Scientist: The target is an acyl carrier protein from Agaricomycetes.

Target sequence: MSLFRFAARTSALSRAAWSVRSVPRAFVPRAGYASSSGLSKDSIQTRIFDVLKGYEKIDPTKVLTPTASFAKDLGLDSLDAVEVVMAVEEEFSIEIPDAEADAIQSVDQAVDYIAKTPEAH

Starting binder: YFERERDELMRMVKDSIGRIRRMIAEGAPYEEIRDEFVRLISEVKEWLARMRADLPEAAEQIDELQEEILQMLRQMRREVMAYWFANQ

Here is the predicted structure of the unmutated complex.
Amino acid sequence: MSLFRFAARTSALSRAAWSVRSVPRAFVPRAGYASSSGLSKDSIQTRIFDVLKGYEKIDPTKVLTPTASFAKDLGLDSLDAVEVVMAVEEEFSIEIPDAEADAIQSVDQAVDYIAKTPEAH
Amino acid sequence: YFERERDELMRMVKDSIGRIRRMIAEGAPYEEIRDEFVRLISEVKEWLARMRADLPEAAEQIDELQEEILQMLRQMRREVMAYWFANQ
């Protein structure tokens, strides 16, 4: 199996040709062509909720909402955030720079970041 | 009094980071490295909580100490995640 089939999470084995290798067309926009950017915000949100539900320091009686604040609604401090960000990085196979990680303070902000991140999957 | 606790906590953090870095260099399983890092975070939280209870007048200094340790933990997160990606 060649390395050109690296999109193994979503692709069938018949996906042999990658048109990117021929000519870069800087003038021609391609709308949303990235296998990782095919994640819907609903899918991302559900997976973040599952990560948070597995985090034992969150009160299991707390209701996870799309706009839940990590600090105010879930009681997570800045040290907890390091662990949560790492779990999100694992879940979506991304690296989040510290500046972006510091700016993510709620579920919807995390969803928005991941939706904009083409390598997320 | 605060200074002694700060120095002891900082020594524990640096020792733990050194241990994690050695585990990375030796090619330990990612899960073992991750568990050590998560344990470090928990120990820092517990230590800072005790300091806040014992030294309420030093709350601002403890906040500054927490921020310093947080930067070290963020750096360690990047190293642990870089290792995870290298072993995908």

All structures and binding effects discussed here are predicted by computation rather than measured in a laboratory.

What does V80P/F85T do to the binder?

Colleague: It is predicted to bind more weakly. Both positions lie in helix 3. F85 rests against the target's S93, I94 and E95, while the smaller threonine keeps only E95, adding a hydrogen bond to it. P80 makes fuller contact with target M86, but proline tends to disrupt helices, so either substitution could be responsible.

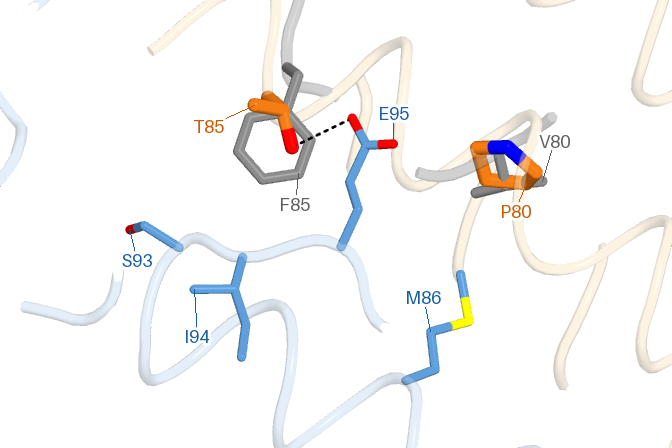
F85T and V80P near target M86, S93, I94 and E95, with old side chains gray, new ones orange and target residues blue. In every panel, a dashed line is a polar contact in that particular model; the text counts only contacts that most of the models share.

Scientist: And F37I/R78W, on the starting design?

Colleague: That pair is computed to be unfavorable. In helix 2, F37 covers the target's hydrophobic V82 and M86, whereas isoleucine reaches only M86. In helix 3, tryptophan lies along target E95, I96 and P97 but gives up R78's salt bridge to D98. The new packing apparently does not repay the losses.

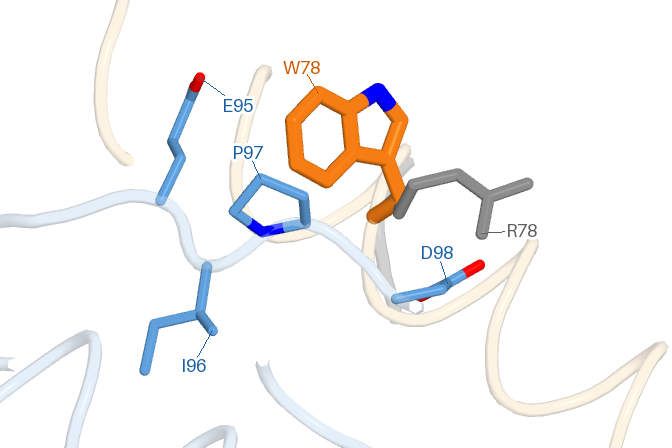
R78W beside target E95, I96, P97 and D98.

Scientist: How does R34M/V80I compare?

Colleague: Predicted binding is about the same, so the starting design remains our template, the best so far. Methionine at helix 2 position 34 still touches target M86 but loses the salt bridge to E90, while I80 sits more closely against M86. These effects may cancel, or both may be minor.

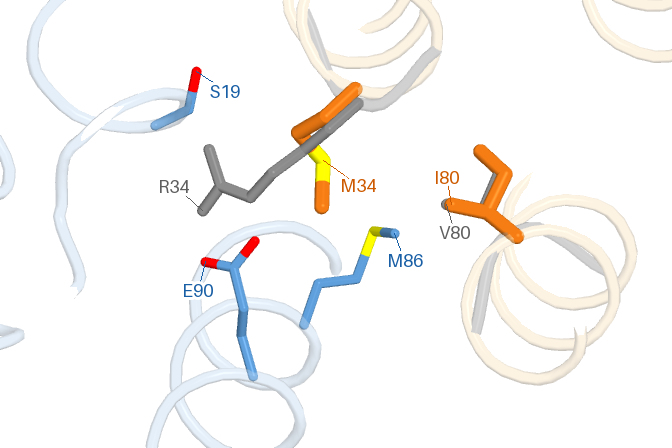
R34M and V80I with target S19, M86 and E90, the old binder overlaid on the new pose.

Scientist: What about I41V/R77N?

Colleague: This candidate is predicted to bind more weakly. I41, in helix 2, spans target L79, V82 and E83; valine retains only E83. R77, in helix 3, stretches across V82, V85 and M86, pairs with E89 and D98, and hydrogen-bonds to the I96 backbone. Asparagine only grazes that surface. Both replacements seem too short.

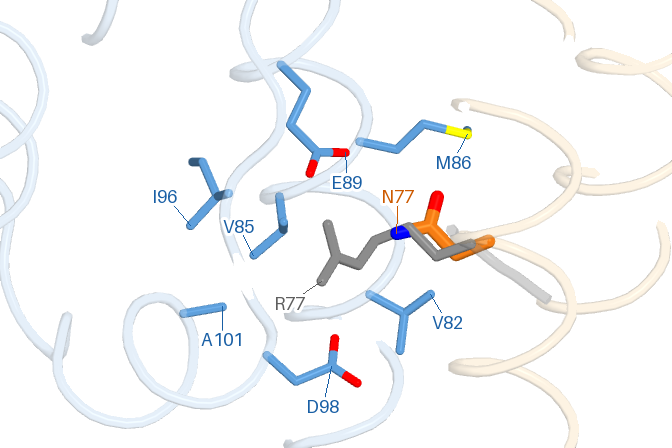
R77N with target V82, V85, M86, E89, I96 and D98.

Scientist: What happens with Y30W/F37D/I41L, all in helix 2?

Colleague: The computed effect is strongly unfavorable. W30 preserves tyrosine's hydrogen bond to target E90, but D37 scarcely reaches M86, and L41 loses L79 and V82. Putting a carboxylate where a ring covered hydrophobic residues, on an already acidic surface, is plausibly costly, though all three changed together.

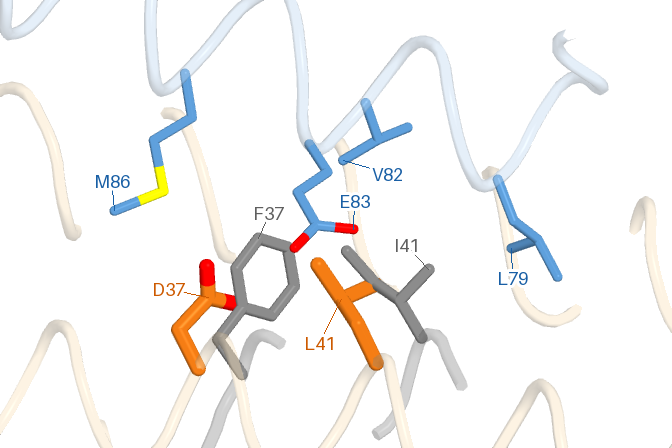
I41L and F37D facing target L79, V82, E83 and M86.

Scientist: And L70R/F85L, in helix 3?

Colleague: It is predicted to bind more tightly and becomes the template. L70 touches target S78; arginine keeps that contact, adds L79 and forms a salt bridge with D102. L85 covers S93, I94 and E95 as phenylalanine did. The binder's R74 also gains a bridge to D98. Better charge pairing is a likely explanation, but neither substitution is isolated.

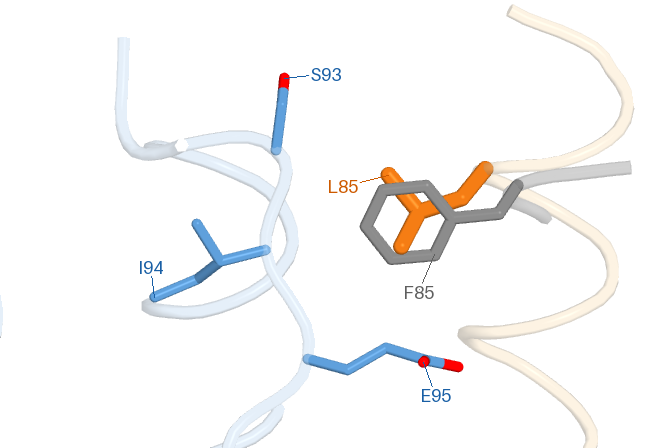
F85L beside target S93, I94 and E95.

Scientist: What does R77K/W84F do on that template?

Colleague: The pair is computed to be favorable, and both substitutions carry forward. Lysine still crosses target V82, V85 and M86 and pairs with E89, though arginine's links to D98 and I96 disappear. F84, in helix 3, leans on E90 as tryptophan did. Elsewhere, the binder's R74 gains a hydrogen bond to the D98 backbone, and its Q88 gains one to S93. With bonds both lost and gained, the contacts don't clearly explain the improvement.

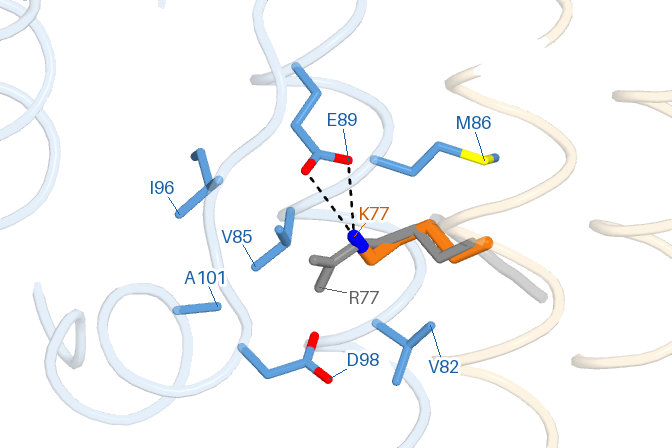
R77K with target V82, V85, M86, E89, I96 and D98.

Scientist: How does R34D/F37W fare?

Colleague: Much weaker binding is predicted. R34 only brushes target M86 and E90 in this template, but aspartate puts a negative charge close to E90. W37 keeps phenylalanine's contacts with V82 and M86. Repulsion is the visible suspect, although the bulkier ring may contribute.

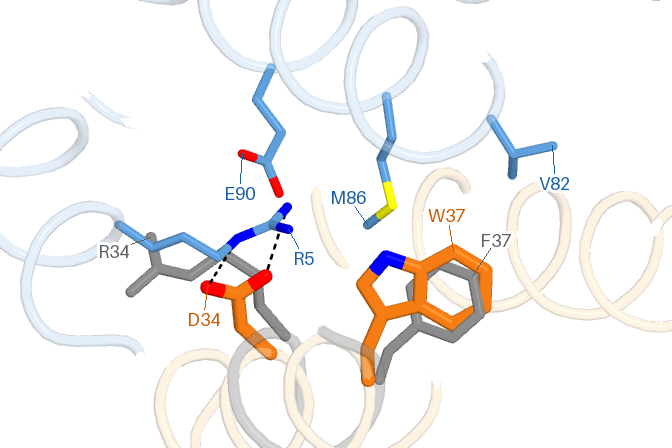
F37W and R34D with target R5, V82, M86 and E90, the old binder overlaid on the new pose.

Scientist: What about L73Q/R78V/L85F, in helix 3?

Colleague: Together they are computed to be unfavorable. Q73, like leucine, hardly meets target L79 and V82, and F85 keeps S93 while trading E95 for I94. Valine removes R78's salt bridge to D98. Both candidates replacing R78 fall behind, which suggests that bridge is useful.

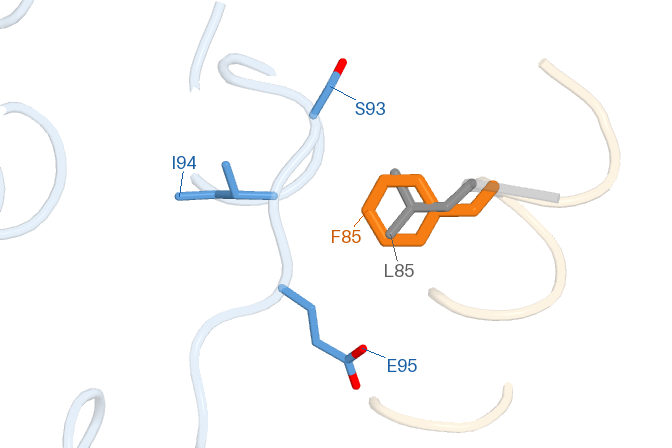
L85F against target S93, I94 and E95.

Scientist: And Y1G/E64A/L73F?

Colleague: Tighter binding is predicted, making this the new template. The larger F73 settles against target L79, which leucine only skimmed, although the binder's F37 loses V82 and its L85 loses E95. Position 1, at the terminus, and position 64, in helix 3, have no stable target contact before or after. Added hydrophobic packing may explain the gain, but indirect effects from those two remain possible.

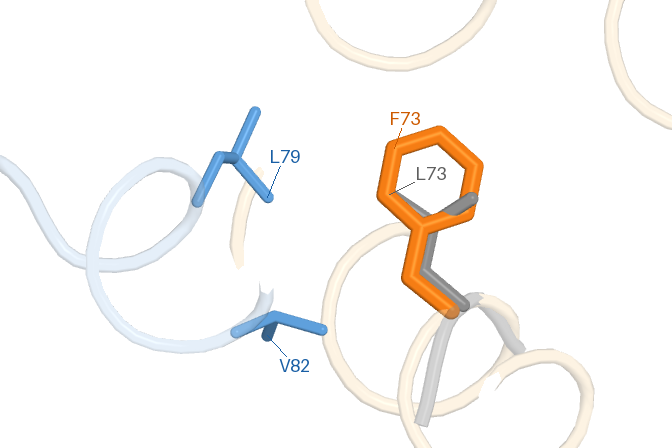
L73F beside target L79 and V82.

Scientist: What comes of R34H/S42D, in helix 2?

Colleague: Computed binding is essentially unchanged, and the template stays. R34's salt bridge to target E90, present in this template, becomes a hydrogen bond with histidine. D42 turns serine's hydrogen bond with K57 into a salt bridge, but also sits near the acidic E83, so attraction and repulsion may offset each other.

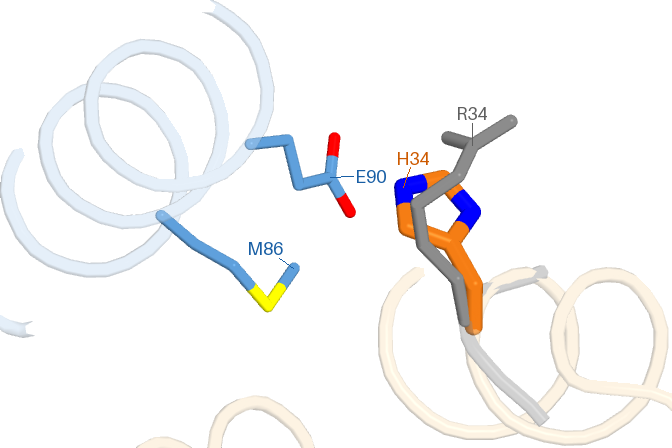
R34H near target M86 and E90.

Scientist: How about R34Q/F73Q/R74F?

Colleague: That candidate is predicted to bind more weakly. Q34 hydrogen-bonds to target E90 in place of the salt bridge, and Q73 lets go of most of the contact with L79. In helix 3, F74 touches V82 and A101 but surrenders arginine's bridges to D98 and D102 and its bond to the D98 backbone. That acidic patch probably suits a positive charge better than a ring.

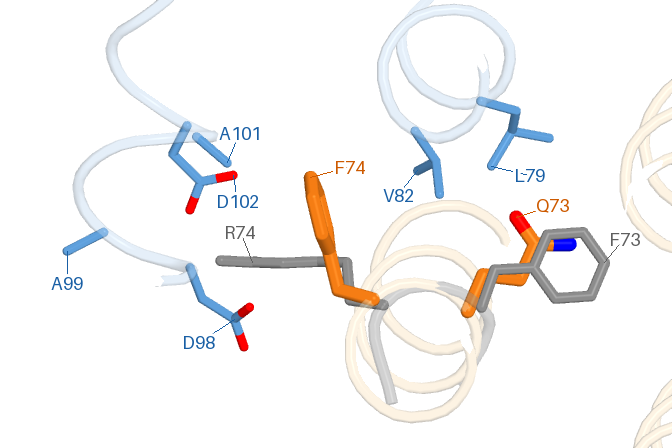
R74F and F73Q with target L79, V82, D98, A101 and D102.

Scientist: What is the effect of I41E/Q88V?

Colleague: It is computed to be highly unfavorable, and the binder adopts a different pose. I41 lies against target L79 and E83, whereas glutamate ends up hydrogen-bonded to S78. At the binder's tail, valine loses Q88's faint contact with S93. A negative charge between a leucine and a glutamate may be what unsettles the original arrangement.

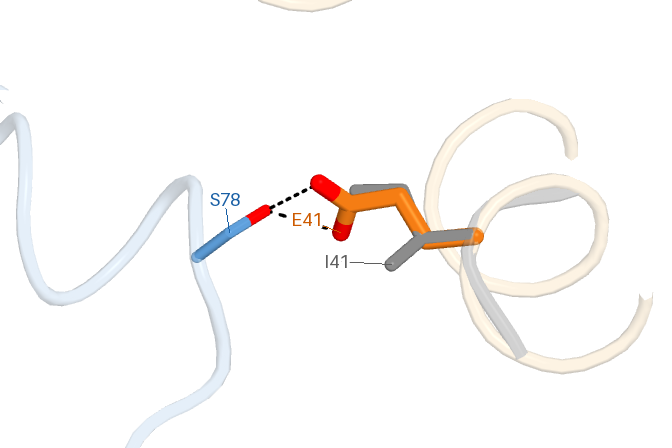
I41E with target S78, the old binder overlaid on the new pose.

Scientist: And R34K/V44Q/L85M?

Colleague: The prediction shows no real change in binding, so none is kept. Lysine preserves the salt bridge to target E90. Q44, in helix 2, loses valine's marginal contact with L79, and M85 extends from S93 to I94 and E95. The binder's S42 also loses its hydrogen bond to K57. Broader contact at 85 brings no net benefit in this combination.

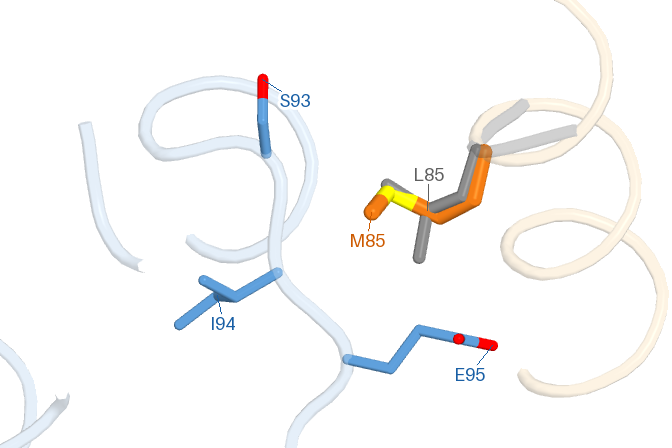
L85M alongside target S93, I94 and E95.

Scientist: What does K45Q/Q88M do?

Colleague: It is computed to be roughly neutral, leaving the template in place. K45, in helix 2, forms salt bridges with target D77 and D80. Glutamine hydrogen-bonds to both and to K57, while still touching L79, and M88 rests on S93. Hydrogen bonds may substitute for charge here, perhaps because glutamine also avoids a like charge beside K57.

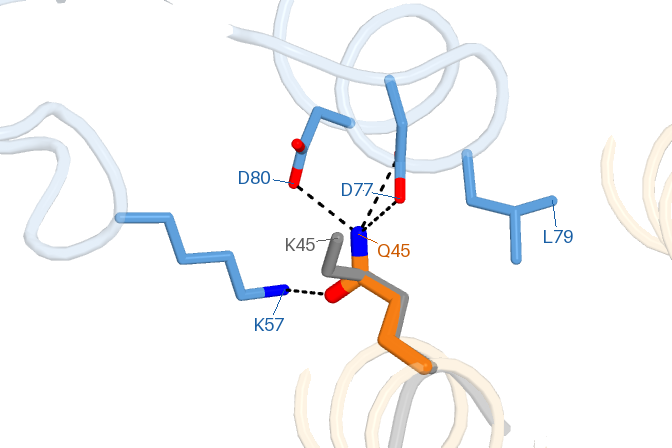
K45Q among target K57, D77, L79 and D80.

Scientist: And I41H/M81N/L85H?

Colleague: It is predicted to bind far more weakly. H41 keeps target L79 and E83, adds K57 and D80, and hydrogen-bonds to both acids. In helix 3, N81 abandons methionine's contacts with M86 and E89 for E95 and the I94 backbone, while H85 adds I94 to S93. All three replace hydrophobic side chains with polar ones, and the new bonds may not repay the cost of shedding water.

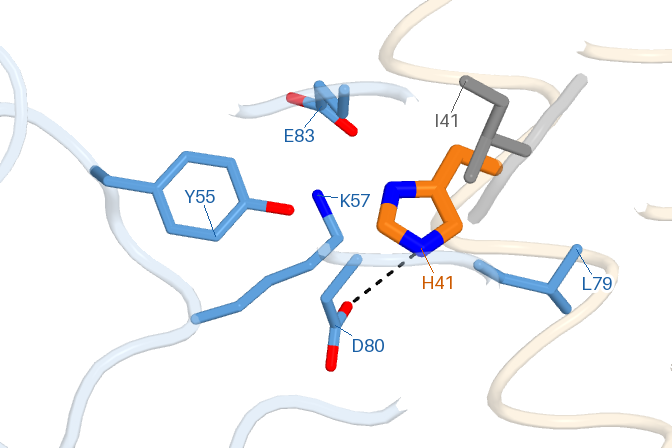
I41H with target Y55, K57, L79, D80 and E83.

Scientist: Which design is best overall?

Colleague: The one carrying Y1G/E64A/L70R/L73F/R77K/W84F/F85L. It is predicted to bind much more tightly than the start, with a confidently modelled interface.

Final binder: GFERERDELMRMVKDSIGRIRRMIAEGAPYEEIRDEFVRLISEVKEWLARMRADLPEAAEQIDALQEEIRQMFRQMKREVMAYFLANQ

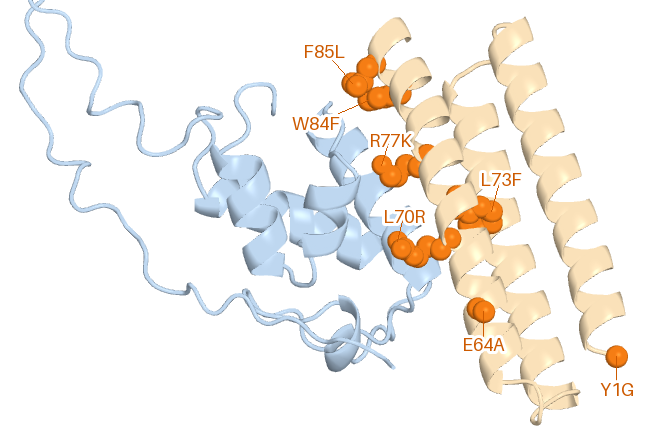
The final complex, with the target pale blue, the binder pale orange and side chains that differ from the start as orange spheres.

Scientist: So what does this target want from a binder?

Colleague: The predictions favor hydrophobic side chains from helices 2 and 3 over the target's L79, V82 and M86, with positive charges reaching the surrounding acids. Because substitutions came in groups, individual preferences are inferences.

On the binder, F37, I41, F73 and M81 provide that hydrophobic cover. Every candidate replacing F37 or I41 is computed to be unfavorable, even when the replacement is hydrophobic. Position 77 suits a long, basic side chain that crosses the patch to target E89. Binder R70, R74 and R78 meet the target's D98 and D102, while Q66 hydrogen-bonds to S78, and Y30 and F84 flank E90.

The edges appear more tolerant: binder position 45 takes lysine or glutamine, 85 takes leucine or methionine, and 34 accepts several basic or neutral residues. The predictions argue against acids at 34, 37 or 41, short polar residues at 77 or 81, removing the charge at 74 or 78, and probably proline within helix 3.